Side-chain replacements in a minibinder against a Fels-1 prophage protein

The target is a Fels-1 prophage protein, or possibly one domain of it, with this sequence: MSAELKQKLIALLEEQFHQSNDKVTFDYVMQKKIKSMGYHLQRNFAISLSGGRRGFVDCLVTSPDGQRCAIEVDNKSPRKRSLIKLHQLPEGMSGFVLLRDGAHPLRYADDGIEVVRATRFK

The starting design is a helical minibinder of 64 residues: SIKAVYEAFKELAKIRPELQDYLDIDEETFEKAYKKLKKEFPDKGFLELMSDDYEDAFDDIVYQ

The site on the target is rich in positive charge. It includes R79 in a loop, K80, R81, I84 and K85 in the helix that follows, and the strand residues N44, R53 and F56.

All structures and binding outcomes here are computed from models of the two proteins together, and none is measured. Each variant is made from, and compared with, the current lead, which is the best design so far.

1. What happens with D53->F, in a binder loop? Prediction: Affinity decreases sharply. D53 only grazes target N75, yet with phenylalanine the binder cannot be placed reliably. So light a contact does not explain the loss, and the aspartate may matter to the shape of its own loop.

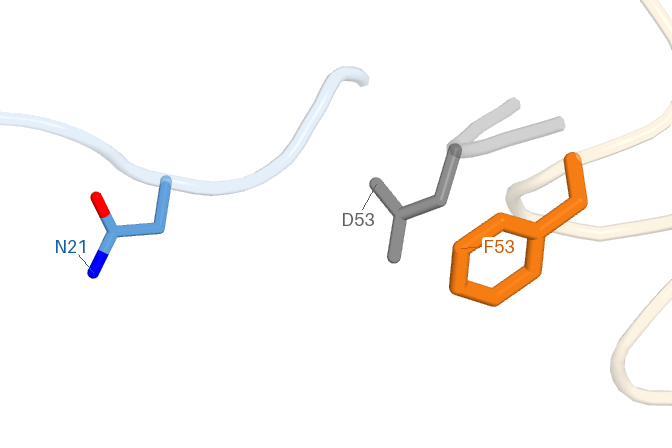
D53->F overlaid on the earlier pose, with the old side chain in gray, the new one in orange and target N21 in blue. These views use one predicted model apiece and draw its polar contacts as dashes; the description keeps to bonds found in a majority of the models.

2. How does K36->E, in binder helix 3, fare? Prediction: Affinity increases, and this variant becomes the current lead. Neither side chain keeps a steady contact with the target, although binder D24 gains a backbone hydrogen bond to target R53. The benefit is presumably indirect, perhaps because a more negative binder suits this positive site.

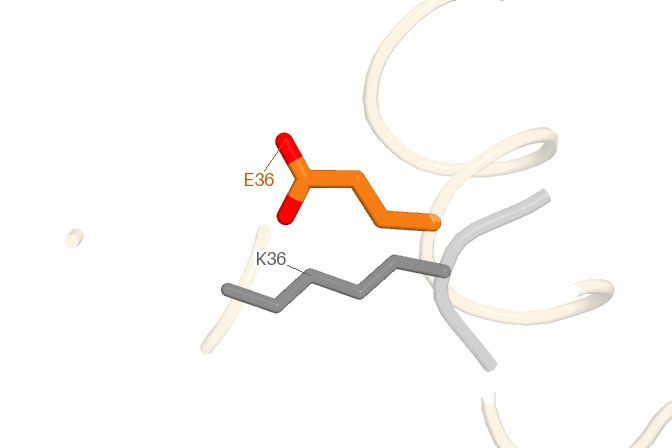
K36->E, with no target residue near enough to draw.

3. What does D59->W do in binder helix 5? Prediction: There is a large decrease in affinity. D59 lies against target R79 and K80 and hydrogen-bonds to the backbone of K80 and R81. A small carboxylate suits the exposed backbone NH groups at the start of a helix. Tryptophan cannot take that role, and no dependable complex emerges.

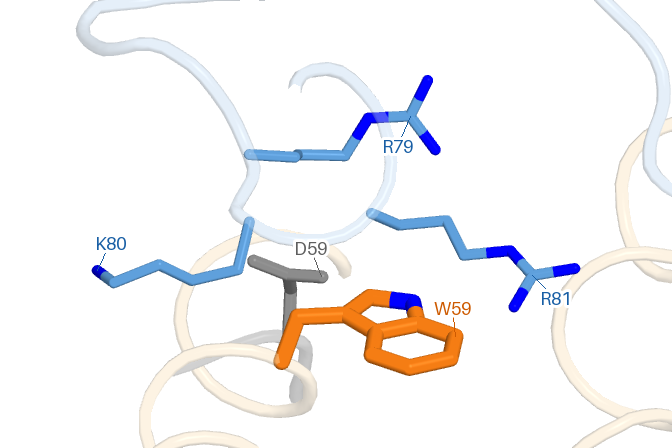
D59->W overlaid on the earlier pose, beside target R79, K80 and R81.

4. What follows from Y22->I, in binder helix 2? Prediction: Affinity decreases greatly. Y22 rests against target R81, whereas the isoleucine variant has no clear binding position. A flat aromatic ring probably supports the arginine in a way that a shorter, branched side chain cannot.

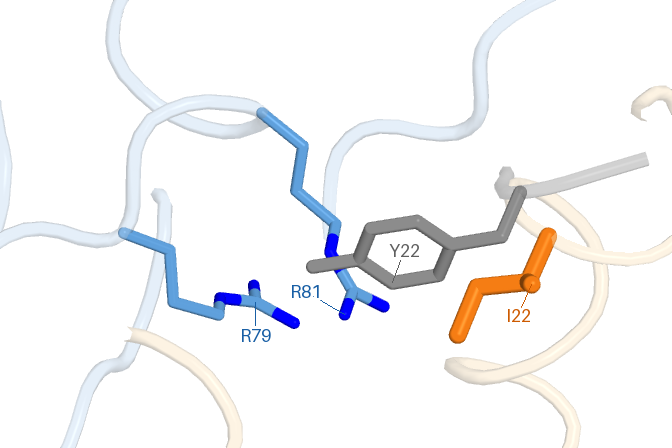
Y22->I beside target R79 and R81.

5. What if Q20->D accompanies Y22->I in helix 2? Prediction: The pair decreases affinity steeply. In the current lead, Q20 touches target F56 and Y22 touches target R81, but the variant's placement is uncertain. Since Y22->I does great harm alone, the effect of Q20->D cannot be read from this result.

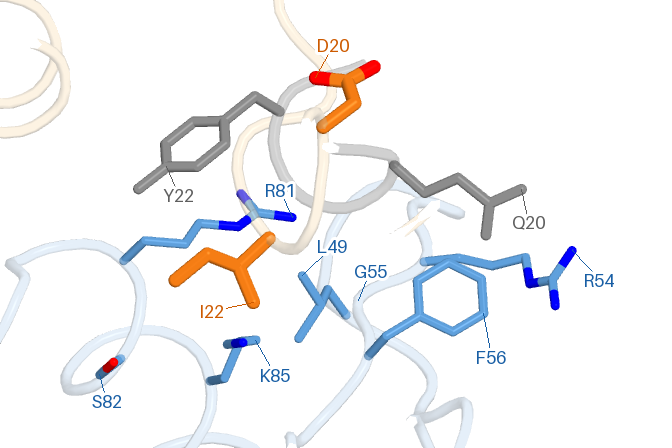
Q20->D and Y22->I overlaid on the earlier pose, near target F56, R81 and K85.

6. How do D24->L, in a binder loop, and E55->Y, in helix 5, fare together? Prediction: Affinity decreases by a wide margin. D24 contacts target R53 and forms a salt bridge with R81, while E55 forms one with R79. The variant has no trustworthy pose. Losing both negative charges is a likely cause, though the share of each is unknown.

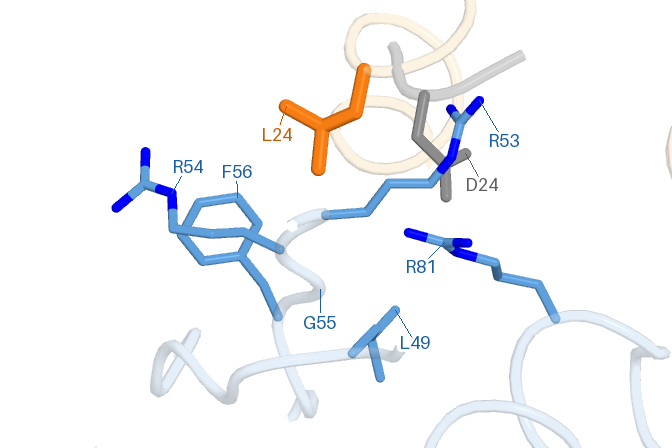
D24->L near target R53, F56 and R81.

7. What is the effect of E18->N, in binder helix 2? Prediction: An increase in affinity makes this the current lead, which now carries K36->E and E18->N. Neither glutamate nor asparagine touches the target steadily here, so the contacts leave the gain unexplained.

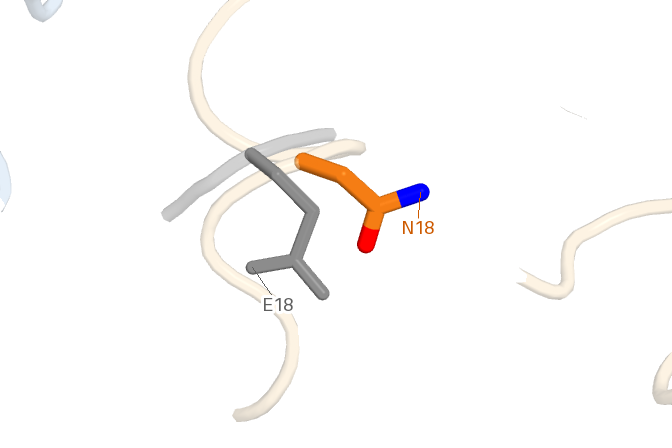
E18->N, with no target residue within drawing range.

8. What comes of D21->Y, in binder helix 2? Prediction: Affinity decreases markedly. D21 forms salt bridges with target R81 and K85 and hydrogen-bonds to the backbone of F56, while its own backbone bonds to R81. With tyrosine, the model finds no convincing arrangement. A bulky, neutral ring probably fits poorly into this polar network.

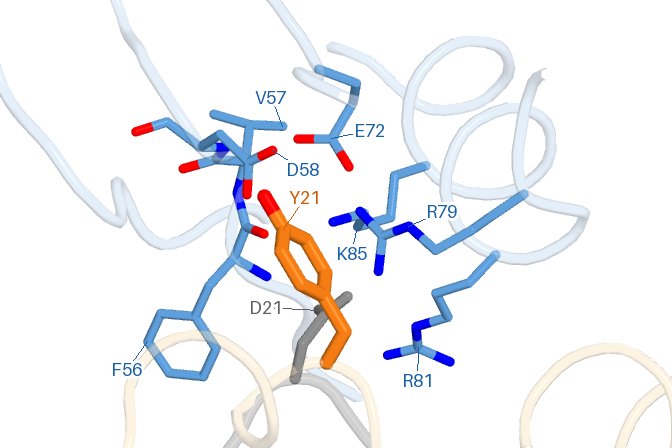
D21->Y overlaid on the earlier pose, among target F56, E72, R81 and K85.

9. And D21->Q at the same position? Prediction: Again affinity decreases greatly, and the binder's placement is unresolved. Glutamine is polar and would remove the like-charge pairing of D21 with nearby target E72, but it is longer and cannot form salt bridges. The attraction to R81 and K85 seems to outweigh that repulsion.

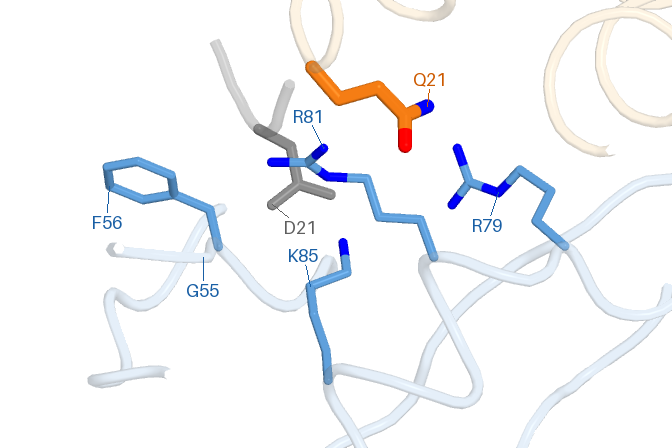
D21->Q near target F56, R81 and K85.

10. What does Q20->I do in binder helix 2? Prediction: It brings a large decrease in affinity. Isoleucine sits against target F56 as glutamine does, but binder P17 loses its contact with target N44. The branched side chain may shift this end of the helix. An aromatic neighbor evidently does not guarantee that a more hydrophobic residue will help.

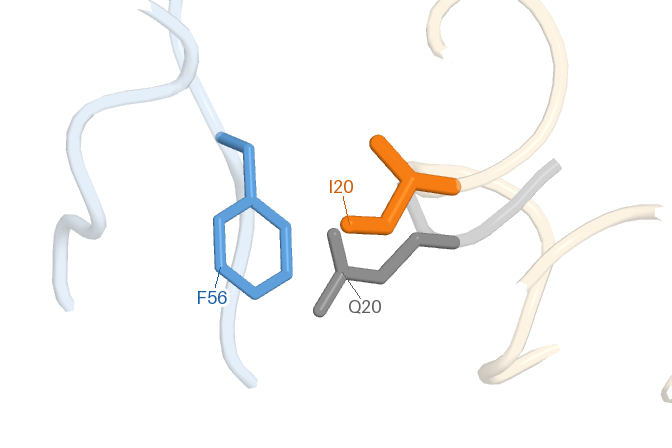
Q20->I beside target F56.

11. What happens when D21->G, in helix 2, joins D59->F, in helix 5? Prediction: Affinity decreases sharply, with no reliable bound structure. Both binder aspartates hydrogen-bond to the target's backbone, and neither new residue has a side chain that can. Glycine may also loosen its helix, but this variant cannot separate the two replacements.

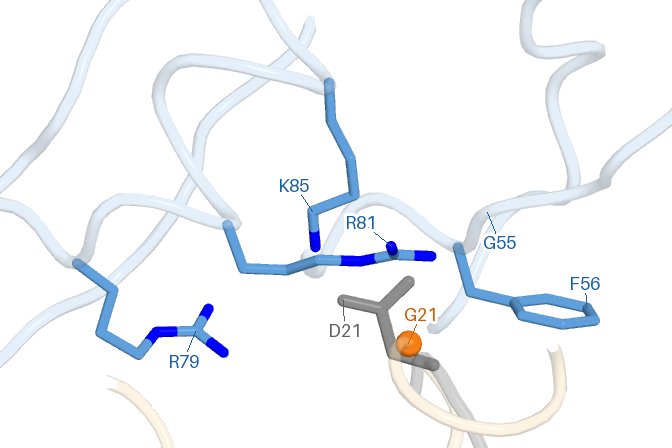
D21->G overlaid on the earlier pose, near target F56, R81 and K85.

12. How does the binder respond to V5->P, in helix 1, with D52->L, in a loop? Prediction: Affinity increases, and both replacements pass into the current lead. Position 5 has no steady target contact before or after. D52 lies against target K23, which leucine only brushes. These contacts offer no clear reason for the gain, and neither replacement can be credited alone.

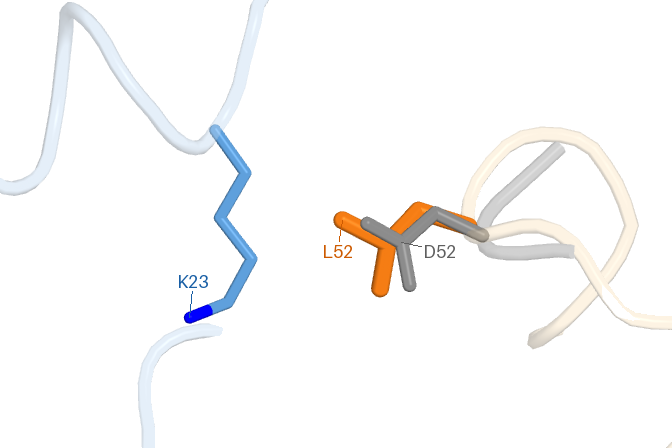
D52->L beside target K23.

13. What is the result of D59->Q, in binder helix 5? Prediction: A steep decrease in affinity follows, and the binding position becomes uncertain. Glutamine can accept hydrogen bonds, but it is neutral and longer than aspartate, so it probably matches the backbone of target K80 and R81 less well.

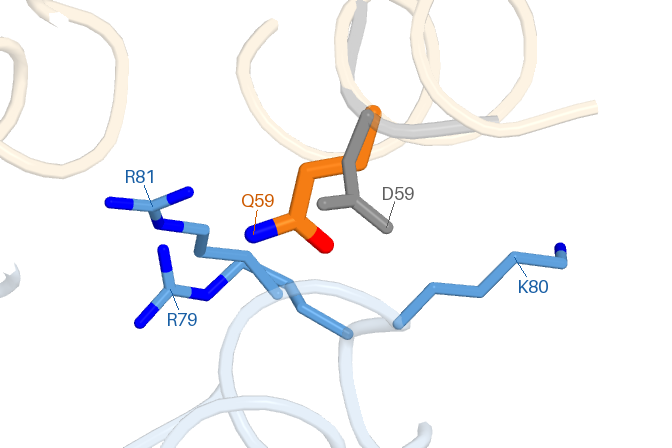
D59->Q overlaid on the earlier pose, beside target R79, K80 and R81.

14. What about L52->F, in a binder loop, with E55->G, in helix 5? Prediction: Affinity decreases greatly. Position 52 trades its light touch on target K23 for contact with R79, while glycine gives up E55's salt bridge to that arginine. Binder D53 now meets target N75 and forms a salt bridge with R100. Binder D59 swaps its packing against R79 for a salt bridge, and D24 loses its bridge to R81. The new contacts apparently fail to make up for the old, though either replacement could be responsible.

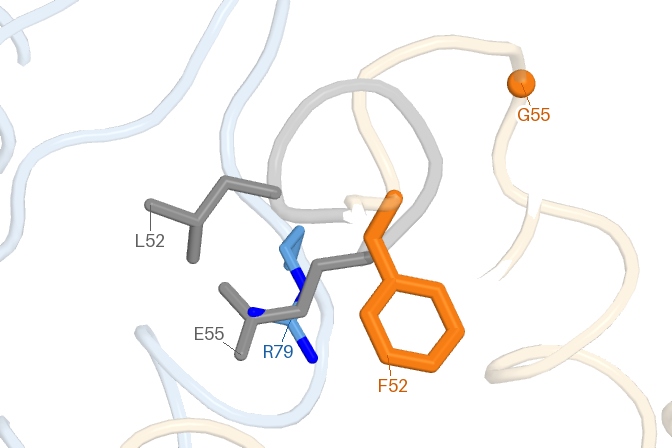
L52->F and E55->G near target R79, with the old binder overlaid on the new pose.

15. How does Y63->D, in binder helix 5, fare? Prediction: The decrease in affinity is large. Y63 lies across target K80, R81 and I84 and hydrogen-bonds to R81, while the aspartate variant cannot be positioned with confidence. Even at a positive site, added negative charge seems no substitute for the ring's broad surface.

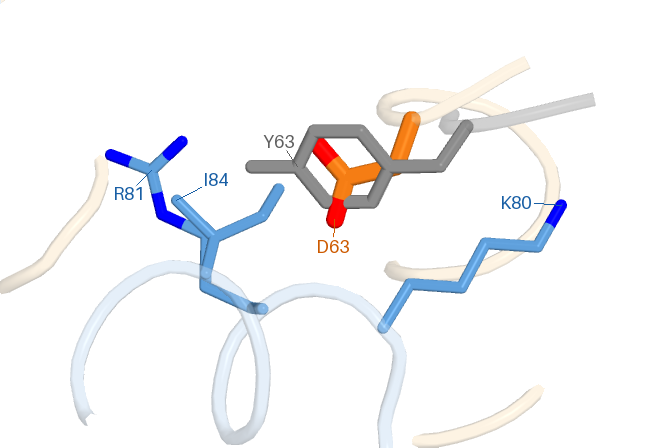
Y63->D beside target K80, R81 and I84.

16. What does D59->F do by itself? Prediction: Affinity decreases steeply even with binder D21 intact, and no credible pose results. Like tryptophan, phenylalanine is bulky and cannot reproduce aspartate's hydrogen bonds to the backbone of target K80 and R81, which may explain both outcomes.

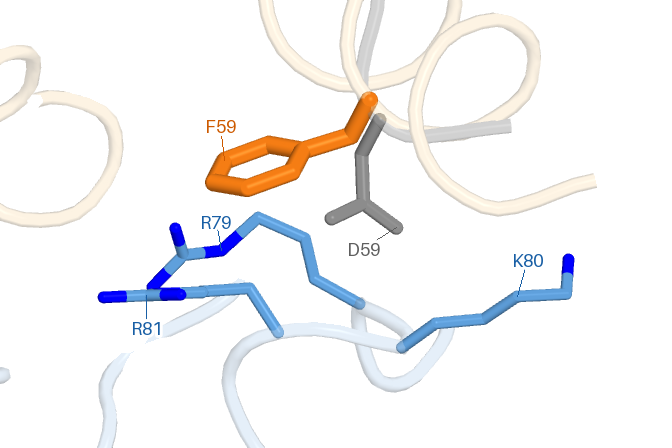
D59->F overlaid on the earlier pose, beside target R79, K80 and R81.

17. What happens with D59->E? Prediction: Affinity decreases sharply, leaving no well-defined complex. Glutamate keeps the charge and adds just one methylene group. This suggests that the hydrogen bonds to the backbone of target K80 and R81 depend on aspartate's exact reach.

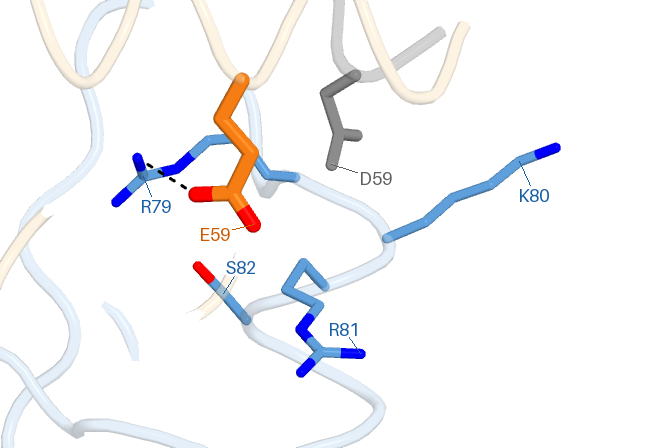
D59->E overlaid on the earlier pose, beside target R79, K80, R81 and S82.

The best design overall is variant 12, which carries V5->P, E18->N, K36->E and D52->L. Its predicted affinity is far higher than that of the starting design, and its interface is modeled with confidence. Its sequence is: SIKAPYEAFKELAKIRPNLQDYLDIDEETFEKAYKELKKEFPDKGFLELMSLDYEDAFDDIVYQ

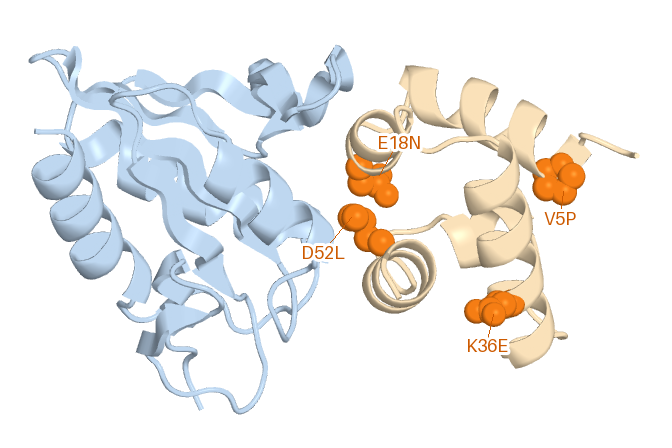
The whole final complex, with the target in pale blue, the binder in pale orange and side chains that differ from the start as orange spheres.

What does this target want from a binder? The predictions favor precisely placed acids and aromatic rings around target R79, K80, R81 and K85, supplied mainly by binder helices 2 and 5. Aspartate is preferred at 21, for its salt bridges and backbone hydrogen bond, and at 59, where even glutamate fares badly. Tyrosine is favored at 22 and 63, both against target R81, with Y22 also hydrogen-bonding to R79 in the final model. Beside target F56, glutamine at 20 is preferred to isoleucine.

Binder D24 and E55 add salt bridges to target R81 and R79 and look worth keeping, although neither is replaced alone. Binder P17 against target N44 and D60 paired with K80 complete the final interface, but are untested.

The predictions argue against putting bulky or neutral residues at 21 or 59, removing either tyrosine ring, or placing phenylalanine at 53. The gains in predicted affinity come from replacements at the edge of the interface or away from it, with the central contacts left intact.